User: The target is a DHH domain-containing protein from the Bacteroidota/Chlorobiota group: MIKDIVDLIYNNQEFILTSHVNPDGDSIGSEIALYLYLKSLGKNARILNYSPTPENYTFLDKDKVIEQFDEGVHKDLILNADVIFILDTNEYQRLRTLAPFIQTSKAKKILIDHHLGFDPGNFDKYIVDTDSPSTGEILYKFFKEAEAIKKKR

The starting minibinder is: GEESRISVEILIALVASIVYGGNDKKERLKEAIDFFKEILKRLAEIIDEDNKEIKEAAKEFIDDDFDEEEGREKFIKLGEELLELLSENN

Predicted complex (target, then binder):
């Protein structure tokens, strides 16, 4: 599963990252961490959230890369993406108005989450660890594993 | 850092995931503390030597064996201090 996700990252260019309504430090921190990682690999990543970023978390997004979803502006971005990362929630309902576009998109859907109730049939790839304290920890372990995989050459 | 793509900015964002995570306060506290210790080790390898006081506080935290309640208070306090300091310097 991890190698498949690493391959999807390296072989693709256009990424959407998103998380649940009413975001917290785990959802925002995880989005920014993954965004920065993808940018370090030369990828085009966009973060689209239903909710505006709460003021107490805006320091994590100094460059203002998180966008509040606007259907007229972002619909085609979602539909034409290569990969969509869904972070910190496994329920499409919690993505609100983005959900129908994400589910219609031909993009590969990758879940990274630590919550219960995960249905693997709703995603193409997934890293789910309910023993983890945060989605951010799962991402940290993923980044380390991804780097180890590429160093084996 | 040259070989790793895990930057200071990524590590700051990851600290926020456990300091400000909505469901981490009671559940999985030991795992959150262990993860924070790992982040502190990485930050100590990367950050400027001028931050010696922070490096010493991180080392004390890494080496301590707290009970869960004491560890929670220290983890949140140090995490918030690091987030504030590093965000101001970026």
């Amino acid at each position: 599963m991890i190698k498949d996700i690493v391959d999807l990252i390296y072989n693709n260019q256009e990424f959407i990252l998103t998380s649940h309504v009413n975001p917290d430090g785990d959802s925002i921190g995880s989005e920014i961490a993954l965004y920065l990682y993808l940018k370090s690999l030369g990828k085009n990543a966009r973060i689209l959230n239903y909710s505006p970023t709460p003021e107490n978390y805006t320091f994590l997004d100094k460059d203002k890369v998180i966008e509040q979803f606007d259907e007229g502006v972002h619909k085609d971005l979602i539909l034409n993406a290569d990969v969509i990362f869904i972070l910190d929630t496994n329920e499409y309902q919690r993505l609100r108005t983005l959900a129908p576009f994400i589910q219609t998109s031909k993009a590969k859907k990758i879940l990274i989450d630590h919550h219960l109730g995960f249905d693997p049939g709703n995603f193409d790839k997934y890293i789910v660890d309910t023993d983890s304290p945060s989605t951010g920890e799962i991402l940290y372990k993923f980044f380390k594993e991804a780097e180890a995989i590429k160093k084996k050459r | 850092g040259e070989e790793s793509r895990i930057s200071v900015e990524i590590l700051i964002a990851l600290v926020a995931s456990i300091v400000y995570g909505g469901n981490d306060k009671k559940e999985r506290l030991k795992e959150a503390i262990d993860f924070f210790k790992e982040i502190l080790k990485r930050l100590a390898e990367i950050i400027d030597e001028d931050n010696k006081e922070i490096k010493e506080a991180a080392k004390e935290f890494i080496d301590d064996d707290f009970d869960e309640e004491e560890g929670r208070e220290k983890f949140i306090k140090l995490g918030e201090e690091l987030l504030e300091l590093l965000s101001e310097n970026n």

Where does it sit?

Model: Binder helix 1 lies against a largely nonpolar surface that includes target A33, L36 and F143. Helix 2 runs past target P133, Y140 and K144, the N-terminal loop reaches target S40 and E147, and helix 4 meets target F59. All structures and binding effects here are computed predictions, not measurements.

User: Call the best design so far the template. What does the first trial, I6S+D24E+L83A, do?

Model: Binder I6 rests against target Y140 and F143, and L83 against target F59, while D24 has no stable partner. Predicted binding is reduced. A83 keeps its contact, but S6 only grazes target L36, and the N-terminal loop loses hydrogen bonds. Removing the hydrophobic I6 may loosen that loop.

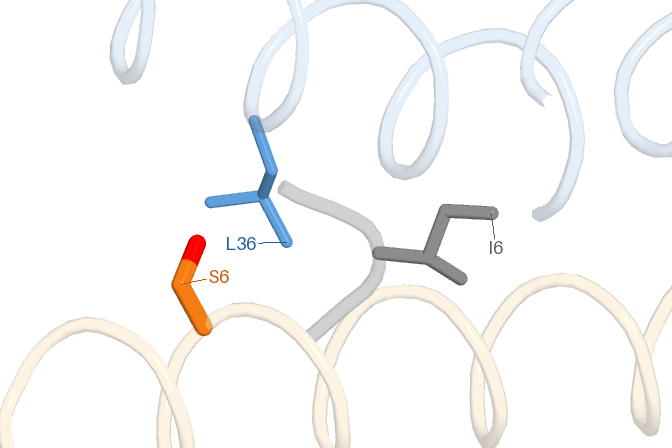
I6S near target L36, with the old binder overlaid on the new pose, the old side chain gray, the new orange and target residues blue. Throughout, dashed lines are the polar contacts of just the one model drawn; the text follows the consensus of the predictions, so the two can differ.

User: What about E38I+I39M?

Model: Both original residues touch target Y140, and E38 forms a salt bridge with target K144. Predicted binding is greatly reduced. No reliable pose emerges, so the lost charge pair is only a possible cause.

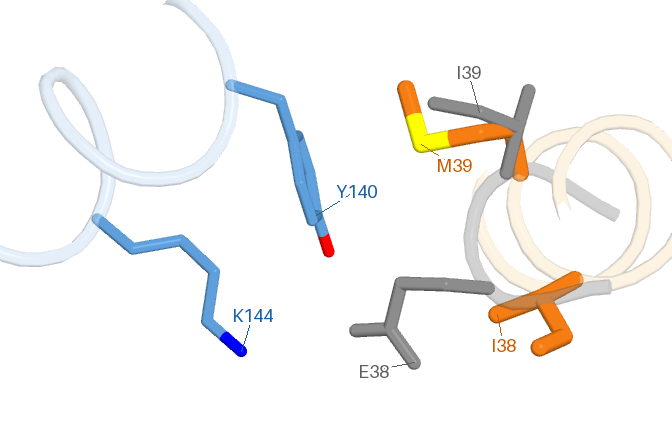
E38I+I39M with target Y140 and K144.

User: And G21F+R42Q?

Model: G21 brushes target D24 and D26, and R42 hydrogen-bonds to target Y140. Predicted binding is essentially unchanged, so the template stays. F21 finds no lasting partner, and Q42 keeps the hydrogen bond, suggesting that arginine's charge is dispensable.

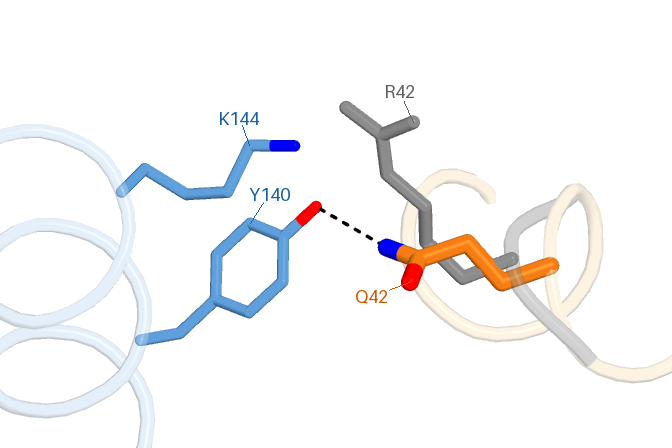
R42Q with target Y140 and K144.

User: How does E9K+I18V+A32R fare?

Model: E9 grazes target L36, I18 grazes target P133 and S134, and A32 sits against P133. Predicted binding is about the same, and nothing is kept. K9 and R32 retain those partners, while V18 gives up contacts that were probably too faint to matter.

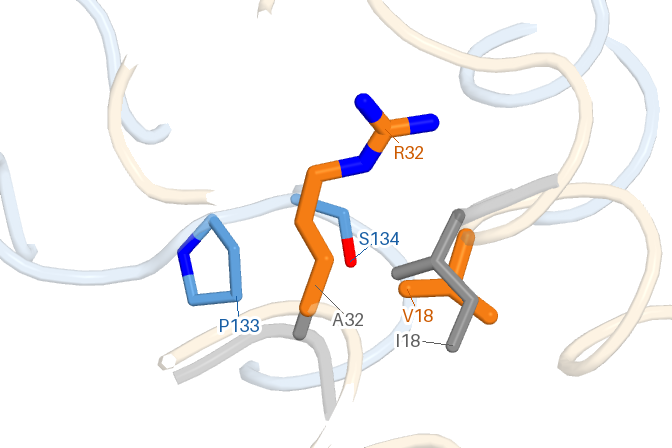
A32R and I18V with target P133 and S134.

User: What happens with E31R+E84K?

Model: E31 touches target P133, and E84 has no regular contact. Predicted binding is improved, and this becomes the template. R31 forms salt bridges with target D129 and E137, which likely outweigh its closeness to the positive target K141. K84 makes no contact, though neither mutation is tested alone.

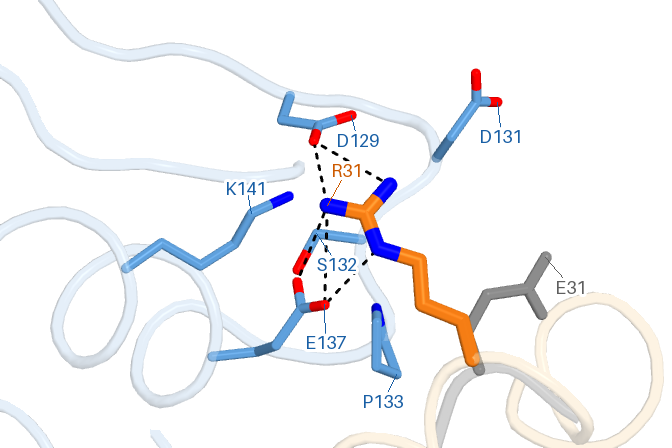
E31R with target D129, P133, E137 and K141.

User: And I10F+S87V?

Model: I10 nestles among target A33, L36, Y37 and F143, and S87 touches target F59. The pair reduces predicted binding. V87 keeps its partner, but F10 loses Y37 and binder R5 loses hydrogen bonds. The rigid ring may fit this patch less well than isoleucine.

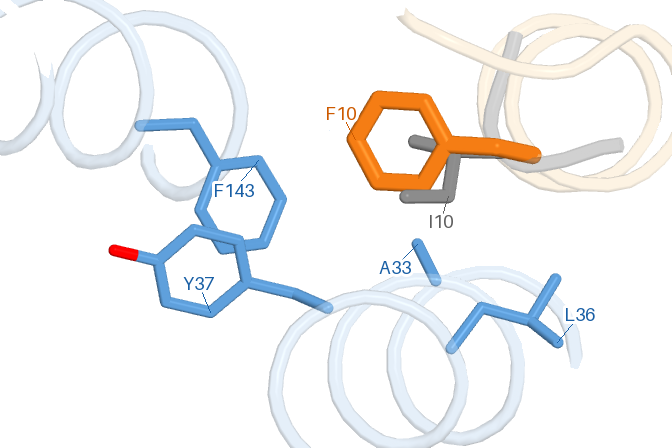
I10F with target A33, L36, Y37 and F143.

User: What does L11K+A13E+S87K do?

Model: L11 skims target Y140, A13 fits against target G29, I32 and A33, and S87 meets target F59. Predicted binding is sharply reduced. The lysines make little or no contact, while E13 keeps alanine's nonpolar neighbors. Burying a charge there is plausibly the main cost.

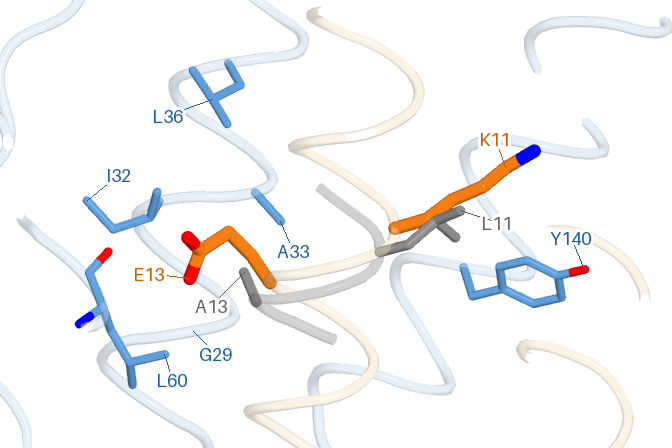
A13E and L11K with target G29, I32, A33 and Y140.

User: And E38P+R42K?

Model: Both original residues hydrogen-bond to target Y140, and E38 also pairs with target K144. Predicted binding is greatly reduced, with no dependable pose. Proline lacks the backbone NH that a helix needs, so it may disrupt helix 2.

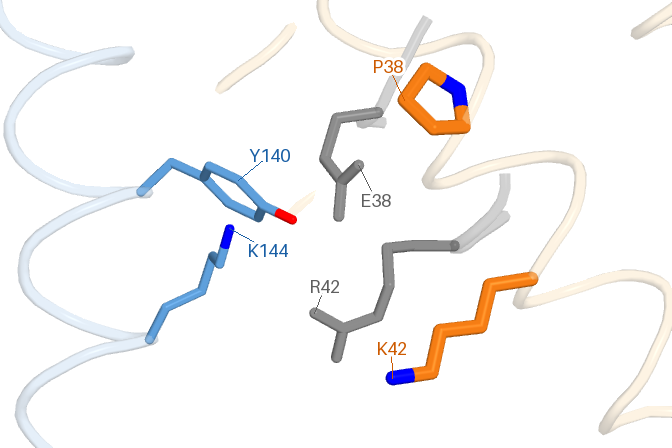
E38P+R42K with target Y140 and K144.

User: How about F35I+R42D?

Model: F35 lies against target G136, E137 and Y140, and R42 hydrogen-bonds to that tyrosine. This trial improves predicted binding, and both mutations carry forward. I35 still touches E137 and Y140. D42 keeps the hydrogen bond and adds salt bridges to target K144 and K151. Matching those lysines with an acid probably helps, although I35 may contribute.

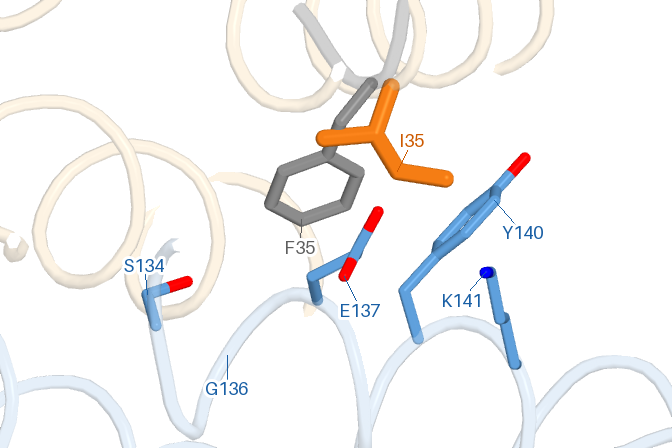
F35I with target G136, E137 and Y140.

User: What about E9V+L14Q?

Model: E9 now forms a salt bridge with target K62, and L14 sits among target A33, G136, Y140 and F143. Predicted binding is heavily reduced, and the pose is uncertain. A polar amide likely suits that nonpolar patch poorly, and the lost salt bridge may add to the cost.

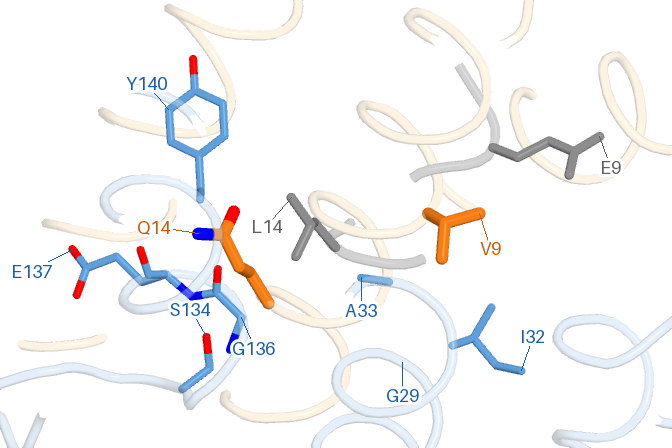
E9V+L14Q overlaid on the earlier pose, with target A33, G136 and Y140.

User: And D42V+I47Y?

Model: D42 engages target Y140, K144 and K151, whereas I47 just reaches target R153. Predicted binding is greatly reduced. There is no trustworthy pose, but valine cannot make aspartate's polar contacts, which may explain it.

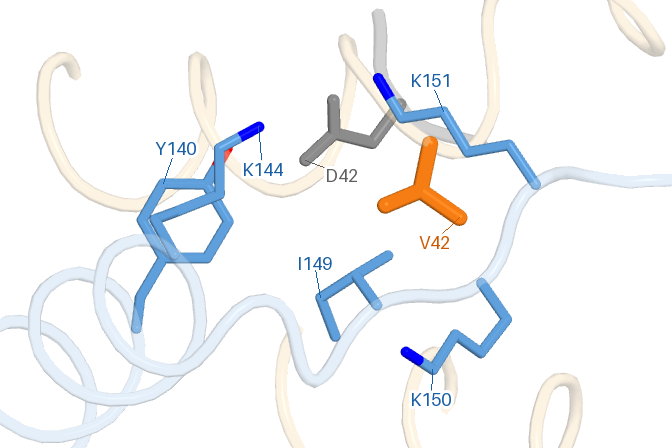
D42V overlaid on the earlier pose, with target Y140, K144 and K151.

User: What comes of R5N+L78K+S87V?

Model: In this template R5 and L78 lack stable partners, and S87 touches target F59. Predicted binding is improved, so all three join the template. N5 hydrogen-bonds to target S40 and K150 and, through its backbone, E147. V87 adds target K62, and K78 touches nothing. Since S87V also appears in a losing trial, the reattached loop is a plausible but unproven cause.

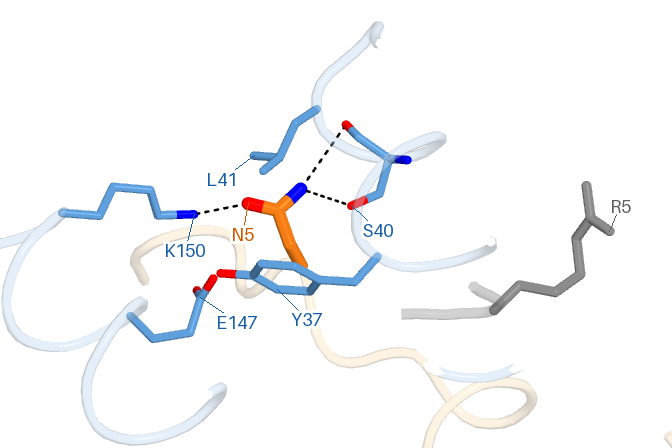
R5N with target Y37, S40, E147 and K150, the old binder overlaid on the new pose.

User: And E2Q+I10Y+R28K?

Model: E2 grazes target K151, I10 contacts target L36, Y37 and F143, and R28 meets target T130, S132 and P133. Here predicted binding is reduced. Q2 is free and K28 keeps arginine's partners, but Y10 loses Y37 and binder N5 loses its bonds to target S40. As with I10F, a ring seems to unsettle the neighboring loop.

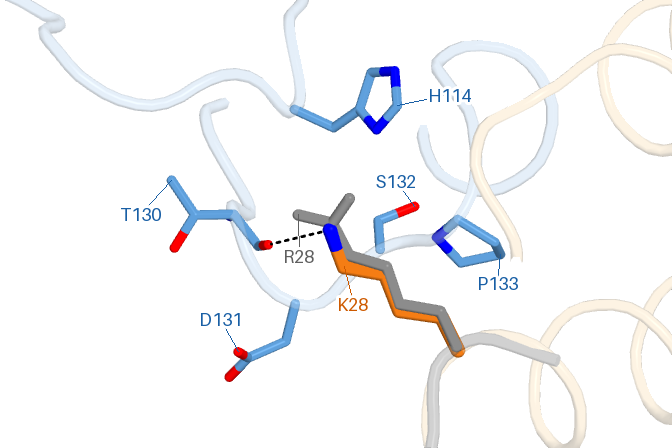
R28K with target T130, D131, S132 and P133.

User: What does N5F+N90Y do?

Model: N5 touches target Y37 and bonds to target S40, E147 and K150, while N90 skims target K62. Predicted binding is effectively unchanged, and the template stands. Y90 stays marginal. F5 lies against target Y37, S40, L41 and K150, so packing may replace the side-chain hydrogen bonds.

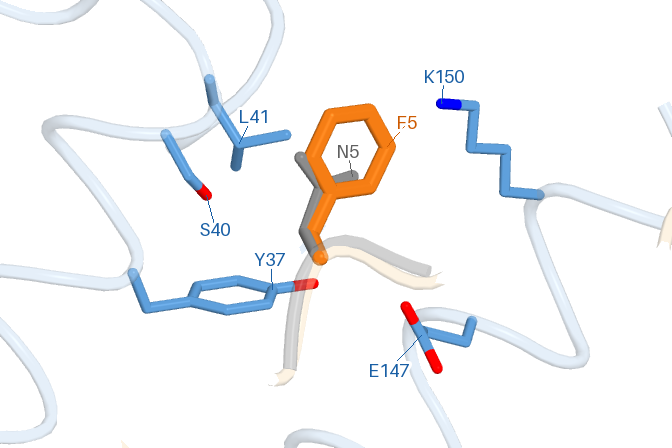
N5F with target Y37, S40, L41 and K150.

User: And L29F+A32I?

Model: L29 has no settled contact, and A32 rests on target P133. Predicted binding is reduced. F29 is also free and binder I32 still touches P133, so the contacts do not explain the loss.

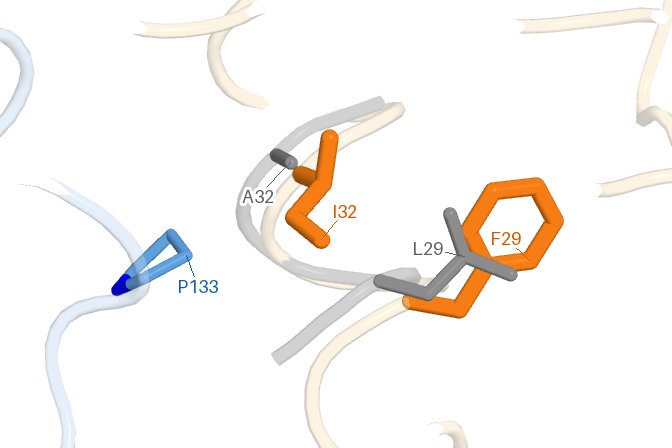
L29F+A32I with target P133.

User: How about G21S+K25E?

Model: G21 lightly touches target D26, P133 and S134, and K25 has no partner. Predicted binding stays about level, and neither is kept. E25 remains free. S21 hydrogen-bonds to the P133 backbone while binder G22 loses its bond there, perhaps an even trade.

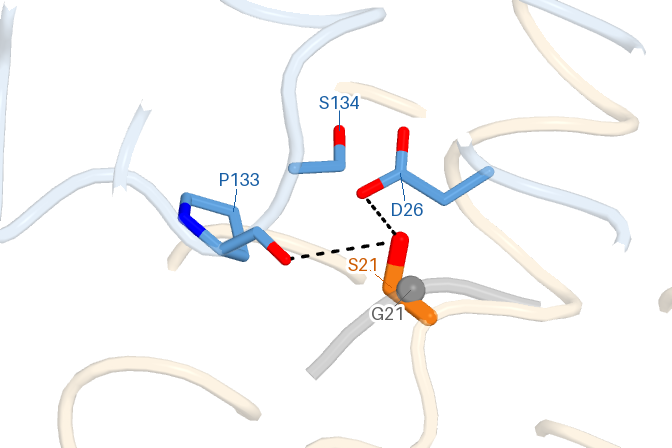
G21S with target D26, P133 and S134.

User: And S4E+I39K?

Model: S4 brushes target E147 and K150, and I39 leans on target Y140. Predicted binding is strongly reduced. K39 still touches Y140 and adds a hydrogen bond, but E4 has no partner and binder N5 loses bonds to target S40 and E147. Repulsion between E4 and E147 could contribute, as could replacing nonpolar I39 with a charge.

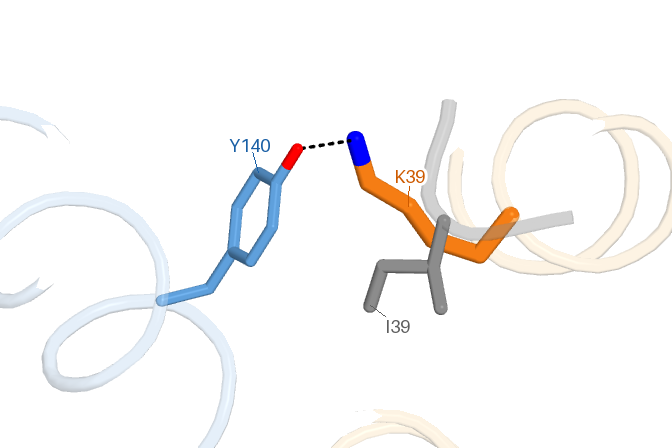
I39K with target Y140.

User: Which design comes out best?

Model: The one carrying R5N+E31R+F35I+R42D+L78K+E84K+S87V, with a confidently modelled interface and predicted binding greatly improved over the start: GEESNISVEILIALVASIVYGGNDKKERLKRAIDIFKEILKDLAEIIDEDNKEIKEAAKEFIDDDFDEEEGREKFIKKGEELLKLLVENN

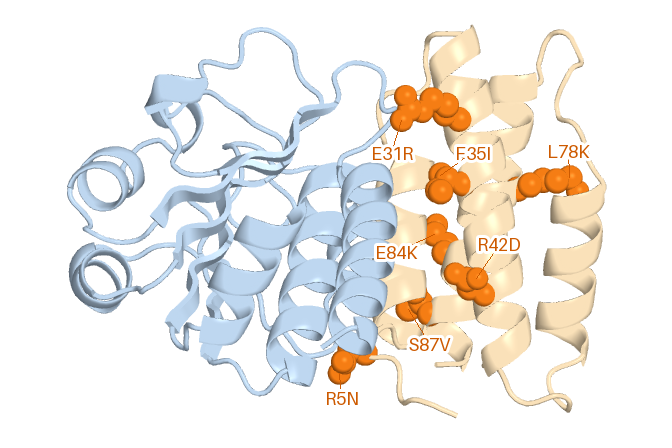
The final complex, with the target pale blue, the binder pale orange and side chains that differ from the start as orange spheres.

User: What does this target want from a binder?

Model: The predictions favor a nonpolar face on helix 1: aliphatic I10 against target L36, Y37 and F143, small A13 against target I32 and A33, and hydrophobic L14 reaching target Y140. Binder I35, E38 and I39 also surround that tyrosine, while L83 and V87 cover target F59.

Along helix 2 they favor complementary charges, with arginine at 31 for target D129 and E137, and aspartate at 42 for target K144. Binder position 5 can hold the loop near target Y37 and S40 with either asparagine or phenylalanine.

They disfavor aromatic rings at binder position 10, polar or charged residues at 6, 13 and 14, replacing E38 with proline or isoleucine, lysine at 39 and valine at 42. Because the mutations come in groups, each of these preferences remains an inference.